The target is single-stranded DNA-binding protein.

Target sequence: MNTLRNRVQLIGRLGSKVEIKNLDGGKTLGKVSMATNEYYKNQKGERVEETTWHNIVAWGKQADLLDKYTDKGSEIAIEGKLSNRSYEDKEGNKRYISEVVVQSILLMGDRKANVPAGAESEDDLPF

Starting nanobody, numbered sequentially rather than by an antibody scheme: EVQLVESGGGLVQPGGSLTLSCAASGFDVEVFPMAWYRQAPGKKRELVAAINNLRPPRYMDSVKGRFTISRDNAKNSVYLQMNSLRAEDTAVYYCARSGAGRGTYTSWGQGTLVTVSS

Here is the predicted structure of the unmutated complex.
């Protein structure tokens, strides 16, 4: 029905190479962290950088695309849905985890591509 | 090796239609920003339409309602449907894998000529 009910968009950098696990039944699972950075001025007028780390989960083709095209430090944009769950850790404490389950991936350009001379980007993405 | 091959250009009368095709290889069009640009003789290359998998397609003002960009991920191809063509649409049309921001580069195809003439 309405895809906007649970929709998250992030633009950020990956903290590591995606961790790929091939599960029974041919399902591929990918996990990776992503940092998003924001800047604002606090009440004292000081410039503050805020970094938020996100747990990214990808299945099947989306996991394969992350594995194929990204590495530690890659800047990407994703769209997905928020998944909140709980589990017990080794000490028996209840922990909560928020994950973004990837539905779409957008790469921010290729610095290693065989780009014709003078082909620098003049266009920005509509985010 | 990134390659973009345009086709479908030609001579068409005003009011006519053409479909341009861009066959991509060496990468998945699904995960990169893709665009059509055009360049008329003596003018700078200009963005015509852009598509990615996160946002609705975007168009320059003069082609809105007449042109439609689309993508077929299974065929790894991008298309430009051009309707209600006008003489001022005459240009070489380029398929591009667009860079997204500072320090990134756009990859171009060879171009396909569209001539709109009586």
């Amino acid at each position: 029905m309405n895809t906007l009910r649970n929709r998250v968009q992030l633009i950020g950098r990956l903290g590591s190479k995606v961790e790929i696990k091939n599960l029974d039944g041919g399902k591929t699972l990918g996990k990776v962290s992503m940092a998003t950075n924001e800047y604002y001025k606090n009440q004292k007028g000081e410039r503050v950088e805020e970094t938020t780390w996100h747990n990214i989960v990808a299945w099947g083709k989306q996991a394969d695309l992350l594995d194929k095209y990204t590495d530690k430090g890659s800047e990407i944009a994703i769209e997905g849905k928020l998944s909140n769950r709980s589990y017990e850790d080794k000490e028996g404490n209840k922990r909560y985890i928020s994950e973004v389950v990837v539905q779409s991936i957008l790469l921010m350009g290729d610095r290693k591509a065989n780009v014709p001379a003078g082909a620098e980007s003049e266009d920005d993405l509509p985010f | 090796e990134v390659q973009l091959v345009e086709s479908g250009g030609g001579l068409v009368q005003p009011g006519g239609s053409l479909t341009l095709s861009c066959a991509a290889s060496g990468f998945d069009v699904e995960v990169f920003p893709m665009a059509w640009y055009r360049q008329a003789p003596g003018k700078k290359r200009e963005l015509v339409a852009a598509i990615n998998n996160l946002r609705p397609p975007r168009y320059m003002d003069s082609v809105k309602g007449r042109f439609t960009i689309s993508r077929d991920n299974a065929k790894n191809s991008v298309y430009l449907q051009m309707n209600s063509l006008r003489a001022e649409d005459t240009a070489v049309y380029y398929c591009a894998r667009s860079g997204a921001g500072r320090g990134t580069y756009t990859s171009w195809g060879q171009g396909t000529l569209v001539t709109v003439s009586s």

All structures and effects described here are computed predictions, and none has been checked by experiment.

## Mutant 1: V31→L

V31→L in CDR1 gives a large predicted loss, so the starting design remains the parent sequence. Valine nestles among the target's L65, Y69, I105 and L107, with a backbone hydrogen bond to L107. Leucine keeps that bond but loses I105, and binder D28 loses its salt bridge to target K68 and part of its hold on Y69. The longer side chain probably fits poorly enough to displace its neighbours.

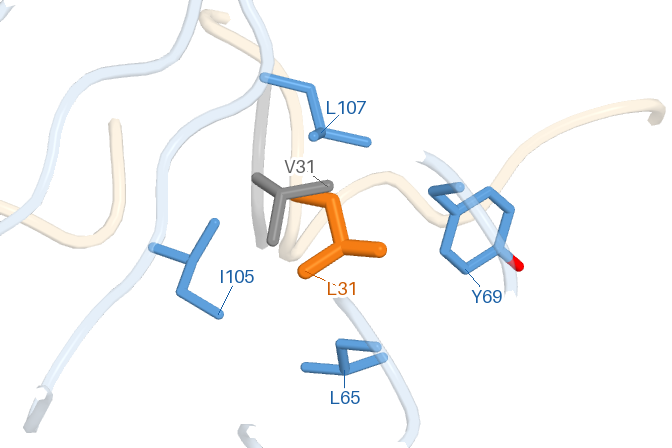
V31→L, with the old side chain in gray, the new one in orange, and target L65, Y69, I105 and L107 in blue. Here and below, any dashes link polar atoms that lie close in one sampled model; some don't hold up in repeat predictions, and the text doesn't count them.

## Mutant 2: G99→N

G99→N in CDR3 is predicted to boost binding and enters the parent sequence. The site itself does not explain why: glycine's backbone hydrogen bond to target S121 goes, and asparagine finds no lasting partner. As the nanobody shifts, its E30, N53 and R55 gain contacts with target Q62, S104 and L125, respectively, while others disappear, including the salt bridge from binder R97 to target D110.

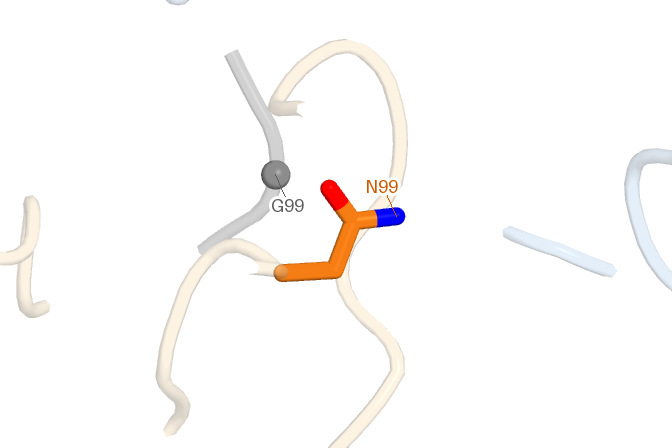
G99→N, with the old binder superimposed on the new pose.

## Mutant 3: G101→H and Y105→R

Together, G101→H and Y105→R in CDR3 leave predicted binding about level, and neither is kept. Histidine, like the glycine before it, only grazes the target, and arginine merely brushes target E122. Neither larger side chain finds a firm purchase.

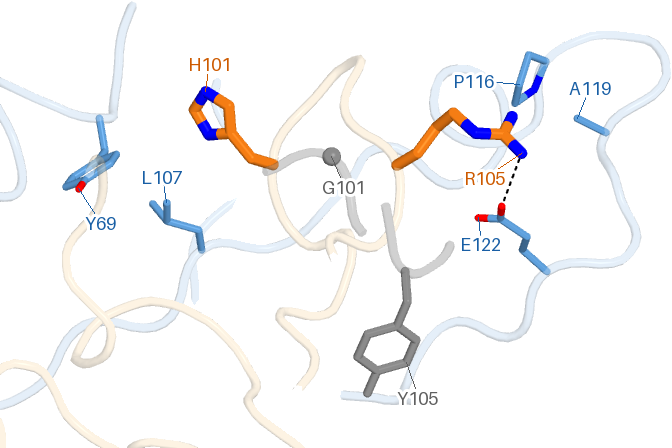
G101→H and Y105→R, overlaid in the new pose, with target Y69, L107 and E122.

## Mutant 4: L54→Y and G101→W

With L54→Y in CDR2 and G101→W in CDR3, the nanobody is predicted to bind far worse, and the parent sequence stands. Leucine lies against the target's strand residues A77, I78, E79 and L106; tyrosine keeps only A77 and reaches I11. Tryptophan settles on target L106 and M108 in a shifted pose. The bulky rings may crowd this surface, though their effects cannot be separated.

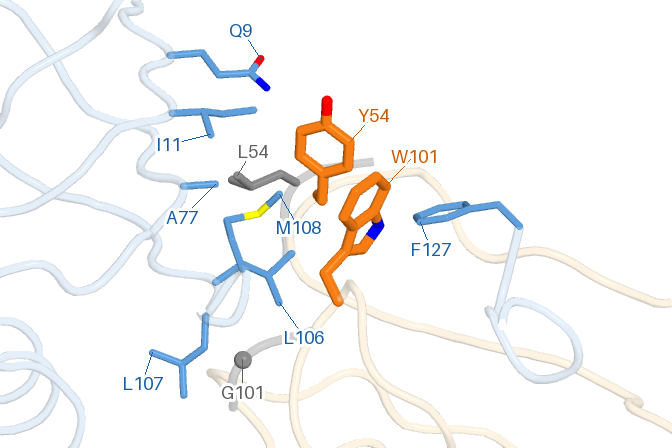
L54→Y and G101→W beside target I11, A77, L106 and M108.

## Mutant 5: E30→D and R58→H

Pairing E30→D in CDR1 with R58→H in CDR2 brings a large predicted loss, so both are dropped. Aspartate preserves the salt bridge to target K61 but loses the hydrogen bond to Q62, plausibly for lack of reach. Histidine gives up arginine's hydrogen bond to the backbone of target D123, and binder R55 lets go of L125 and P126 in the target's C-terminal tail. Either mutation could be responsible.

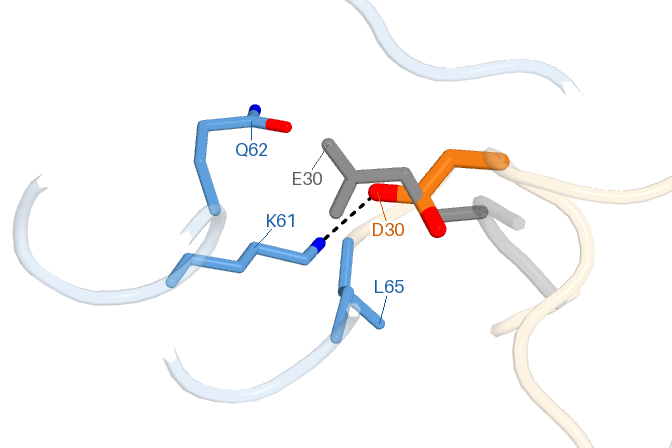
E30→D beside target K61, Q62 and L65.

## Mutant 6: L54→R and G103→N

The mutant carrying L54→R in CDR2 and G103→N in CDR3 badly underperforms in silico and is set aside. The nanobody docks differently, with arginine against target I11 and M108, away from leucine's patch. A charged side chain probably suits that largely nonpolar patch poorly. Asparagine makes no stable contact where glycine skimmed target E120 and S121.

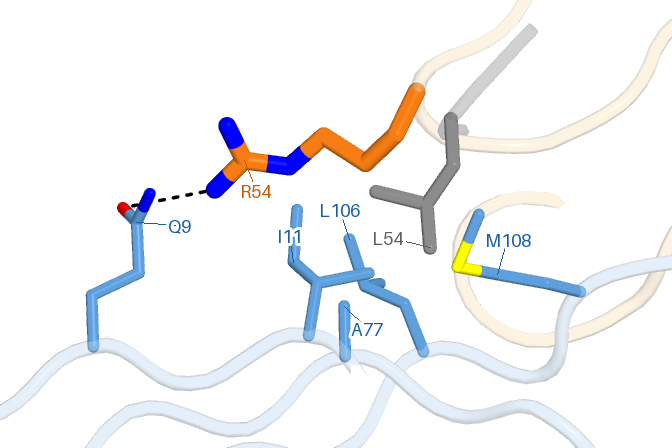
L54→R, overlaid in the new pose, with target I11, A77, L106 and M108.

## Mutant 7: P33→A and G101→R

P33→A in CDR1 and G101→R in CDR3 yield a predicted gain, and both join the parent sequence. Where glycine hardly met the target, arginine forms a salt bridge with E75, rests on M108 and hydrogen-bonds to it backbone to backbone. Alanine largely gives up proline's contact with target L106, which binder A100 picks up as the pose shifts. Charge pairing is an attractive explanation, but neither mutation is tested alone.

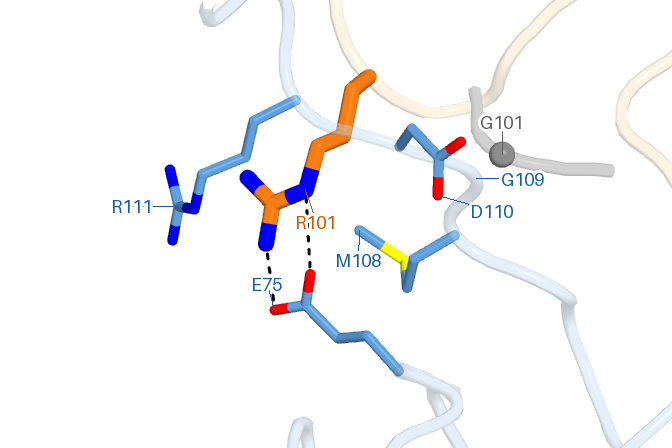
G101→R, overlaid in the new pose, with target E75, M108 and D110.

## Mutant 8: V31→N and G103→P

Combining V31→N in CDR1 with G103→P in CDR3 is predicted to diminish binding sharply, and the pair is discarded. Asparagine adds a hydrogen bond to the backbone of target I105 but retains only L65 among valine's packing partners. Binder D28 again loses target K68, while proline only skims the tail. The resemblance to V31→L suggests that position 31 contributes to the loss.

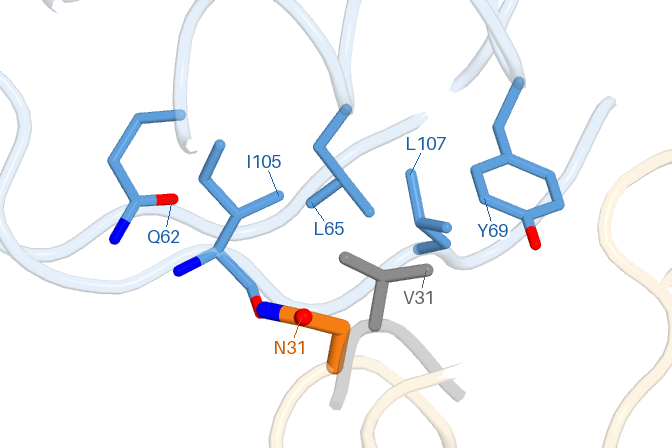
V31→N among target L65, Y69, I105 and L107.

## Mutant 9: N53→T and S98→W

N53→T in CDR2 with S98→W in CDR3 is roughly neutral in silico, leaving the parent sequence unchanged. Threonine trades a hydrogen bond to the backbone of target I105 for contact with S104. Tryptophan extends serine's contact with target L125 to D124 and P126, and bonds to the M108 backbone. Those additions may be offset as binder R101 loses target E75 and binder A100 lifts off L106 and M108.

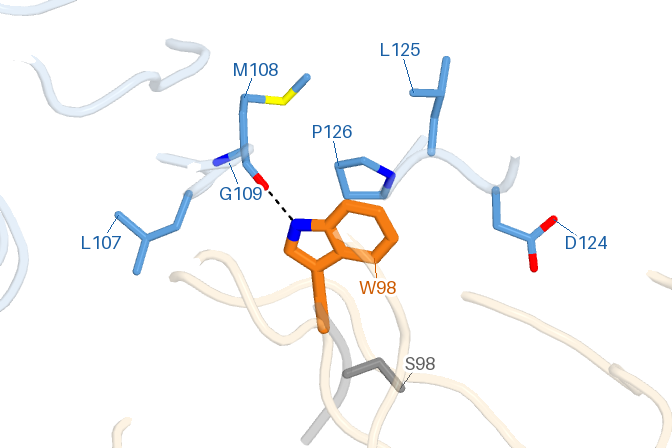
S98→W beside target M108, D124, L125 and P126.

## Mutant 10: G103→R and Y105→F

The CDR3 mutations G103→R and Y105→F make little predicted difference and are not retained. The new arginine pairs with target E75, but binder R101 loses that same partner, so the salt bridge simply changes hands. Phenylalanine lies on target L125 and P126, whereas tyrosine lay on D123.

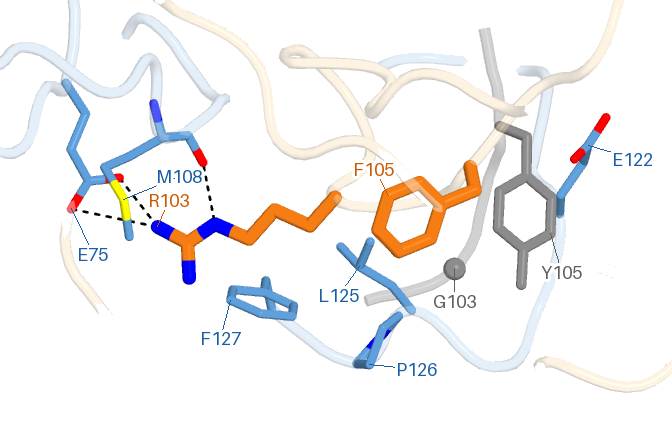
G103→R and Y105→F, overlaid in the new pose, with target E75, L125 and P126.

## Mutant 11: S98→V

With S98→V in CDR3, the nanobody is predicted to bind about as well as before, and serine stays. Valine loses the contact with target L125, while binder L54 picks up target I78. Position 98 appears to carry little of the interface.

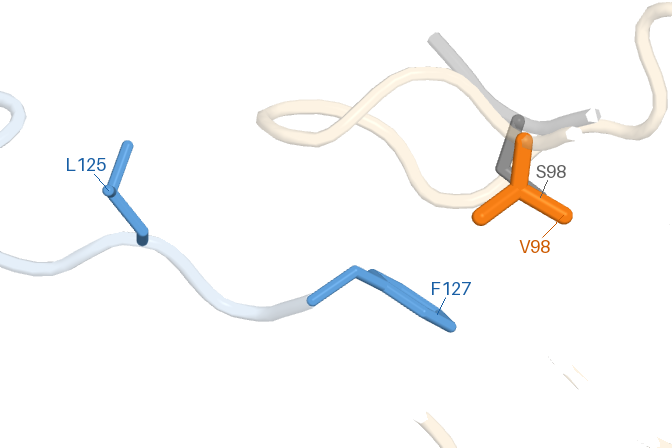
S98→V near target L125 and F127.

## Mutant 12: G103→W

G103→W in CDR3 produces no clear predicted gain or loss and is left out. Glycine was scarcely engaged, whereas tryptophan leans on target P126 and F127. The pose shifts, however, and binder R101 loses its backbone hydrogen bond with target M108, perhaps cancelling the added packing.

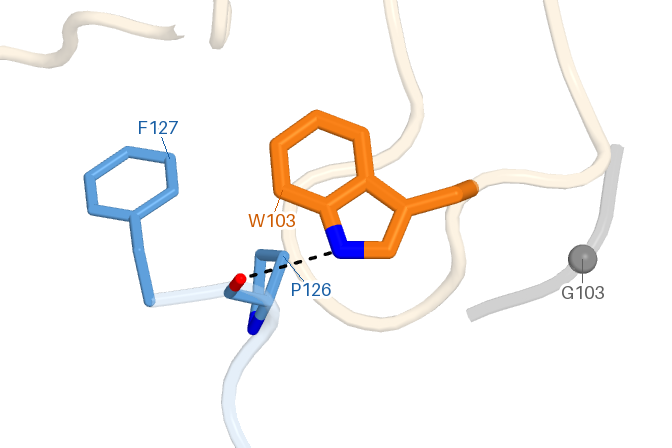
G103→W, overlaid in the new pose, with target P126 and F127.

## Mutant 13: R58→K and N99→G

R58→K in CDR2, together with the reversion N99→G in CDR3, outperforms the parent sequence in silico, and both are carried forward. Lysine lies against target F127, replacing arginine's contacts with D124 and P126. Position 99 goes from glancing contacts to none that persist.

In the shifted pose, binder A33 meets target P126 and F127 and binder E30 regains Q62, although binder R101 loses E75. A better seat for the tail may explain the gain, but neither mutation can be credited alone. Since asparagine helped earlier, the preference at 99 may depend on its surroundings.

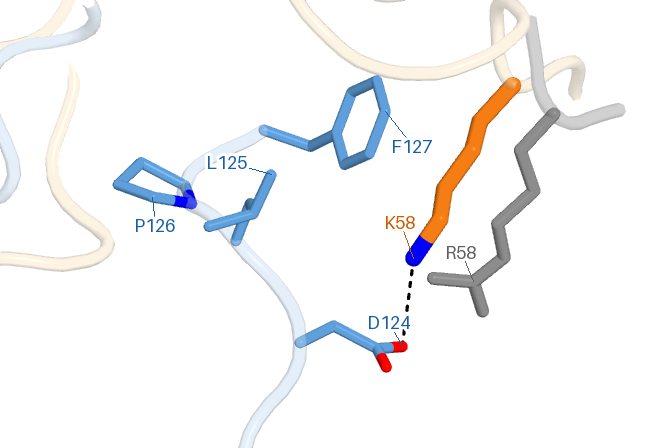
R58→K beside target D124, L125, P126 and F127.

## Mutant 14: F32→V and A33→F

F32→V and A33→F, which move an aromatic ring one step along CDR1, cause a large predicted loss and are rejected. Valine cannot reproduce phenylalanine's packing against target Y69 and L107. The new ring reaches target L106 and the tail, but binder E30, V31 and N52 lose contacts with Q62, I105 and P126, respectively. Bulk at 33 apparently cannot replace the ring at 32.

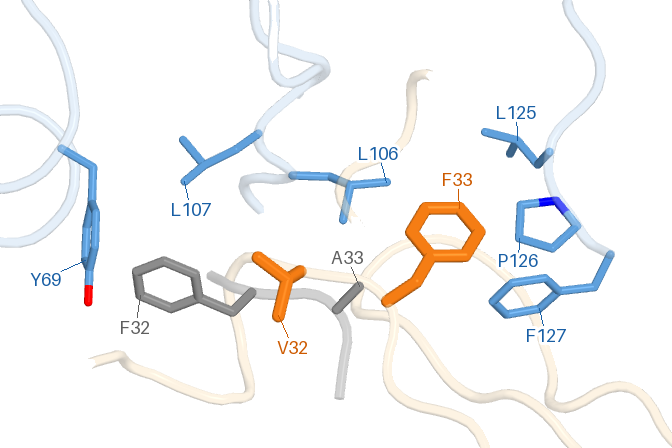
F32→V and A33→F with target Y69, L106, L107 and L125 to F127.

## Mutant 15: L54→D

On its own, L54→D in CDR2 is predicted to diminish binding greatly, so leucine remains. Leucine covers target A77, S104, L106 and L125, while aspartate just brushes L106, and neighbouring binder N52 and R55 lose hydrogen bonds. This single mutation supports what the tyrosine and arginine mutants suggested: the site seems to need a nonpolar side chain of moderate size.

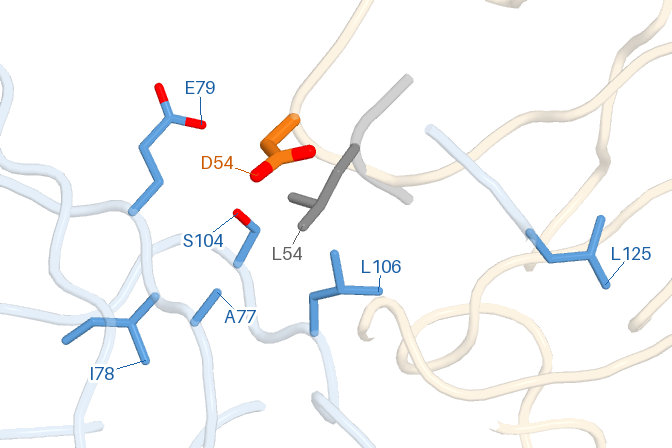
L54→D beside target A77, E79, S104, L106 and L125.

## Mutant 16: F27→W and D28→I

The CDR1 mutant with F27→W and D28→I is predicted to bind far worse and is not adopted. Its complex cannot be modelled reliably, so only the old contacts offer clues. Binder F27 scarcely reaches the target, whereas D28 forms a salt bridge with target K68 and hydrogen-bonds to Y69. Losing the carboxylate is a plausible cause, though tryptophan may contribute.

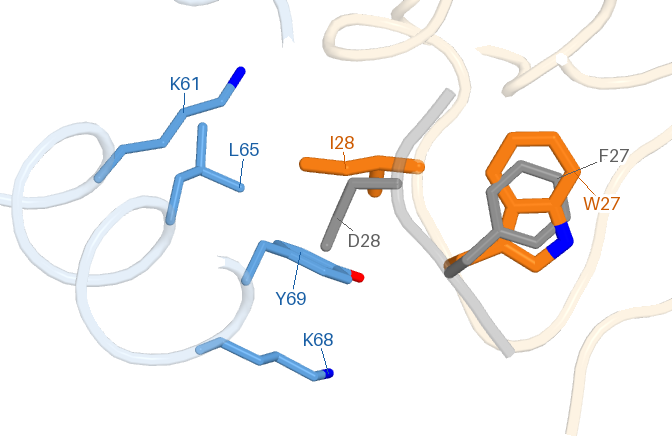
F27→W and D28→I with target K61, L65, K68 and Y69.

## What the predictions favor

The best design is mutant 13, which differs from the start by P33→A, R58→K and G101→R and is predicted to bind far better.

Final sequence: EVQLVESGGGLVQPGGSLTLSCAASGFDVEVFAMAWYRQAPGKKRELVAAINNLRPPKYMDSVKGRFTISRDNAKNSVYLQMNSLRAEDTAVYYCARSGARRGTYTSWGQGTLVTVSS

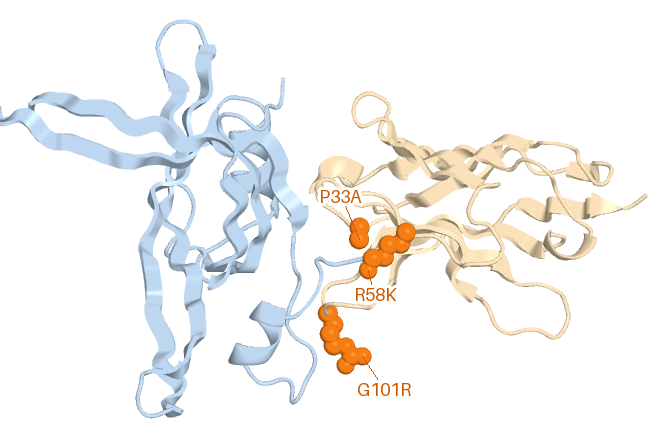
The final complex, with the target in pale blue, the binder in pale orange and the side chains that differ from the start as orange spheres.

The predictions favor a CDR1 with acidic D28 and E30 facing the target's helical K68 and K61, compact V31 among L65, Y69, I105 and L107, and aromatic F32 against Y69 and L107. In CDR2, they favor leucine at 54 on the target strands around A77 and L106.

Less certainly, since the mutations came in pairs, they favor small A33 and K58 beside the target's tail, which binder N52, R55 and Y105 also hold, and arginine at 101. Target E75 repeatedly draws a CDR3 arginine, though in the final complex its partner is R102.

The changes to avoid are extra length or polarity at binder position 31, charge or a bulky ring at 54, and probably removal of the acid at 28 or the ring at 32. Large side chains at 98 or 103 bring no predicted benefit, apparently because their new contacts come at the expense of existing ones.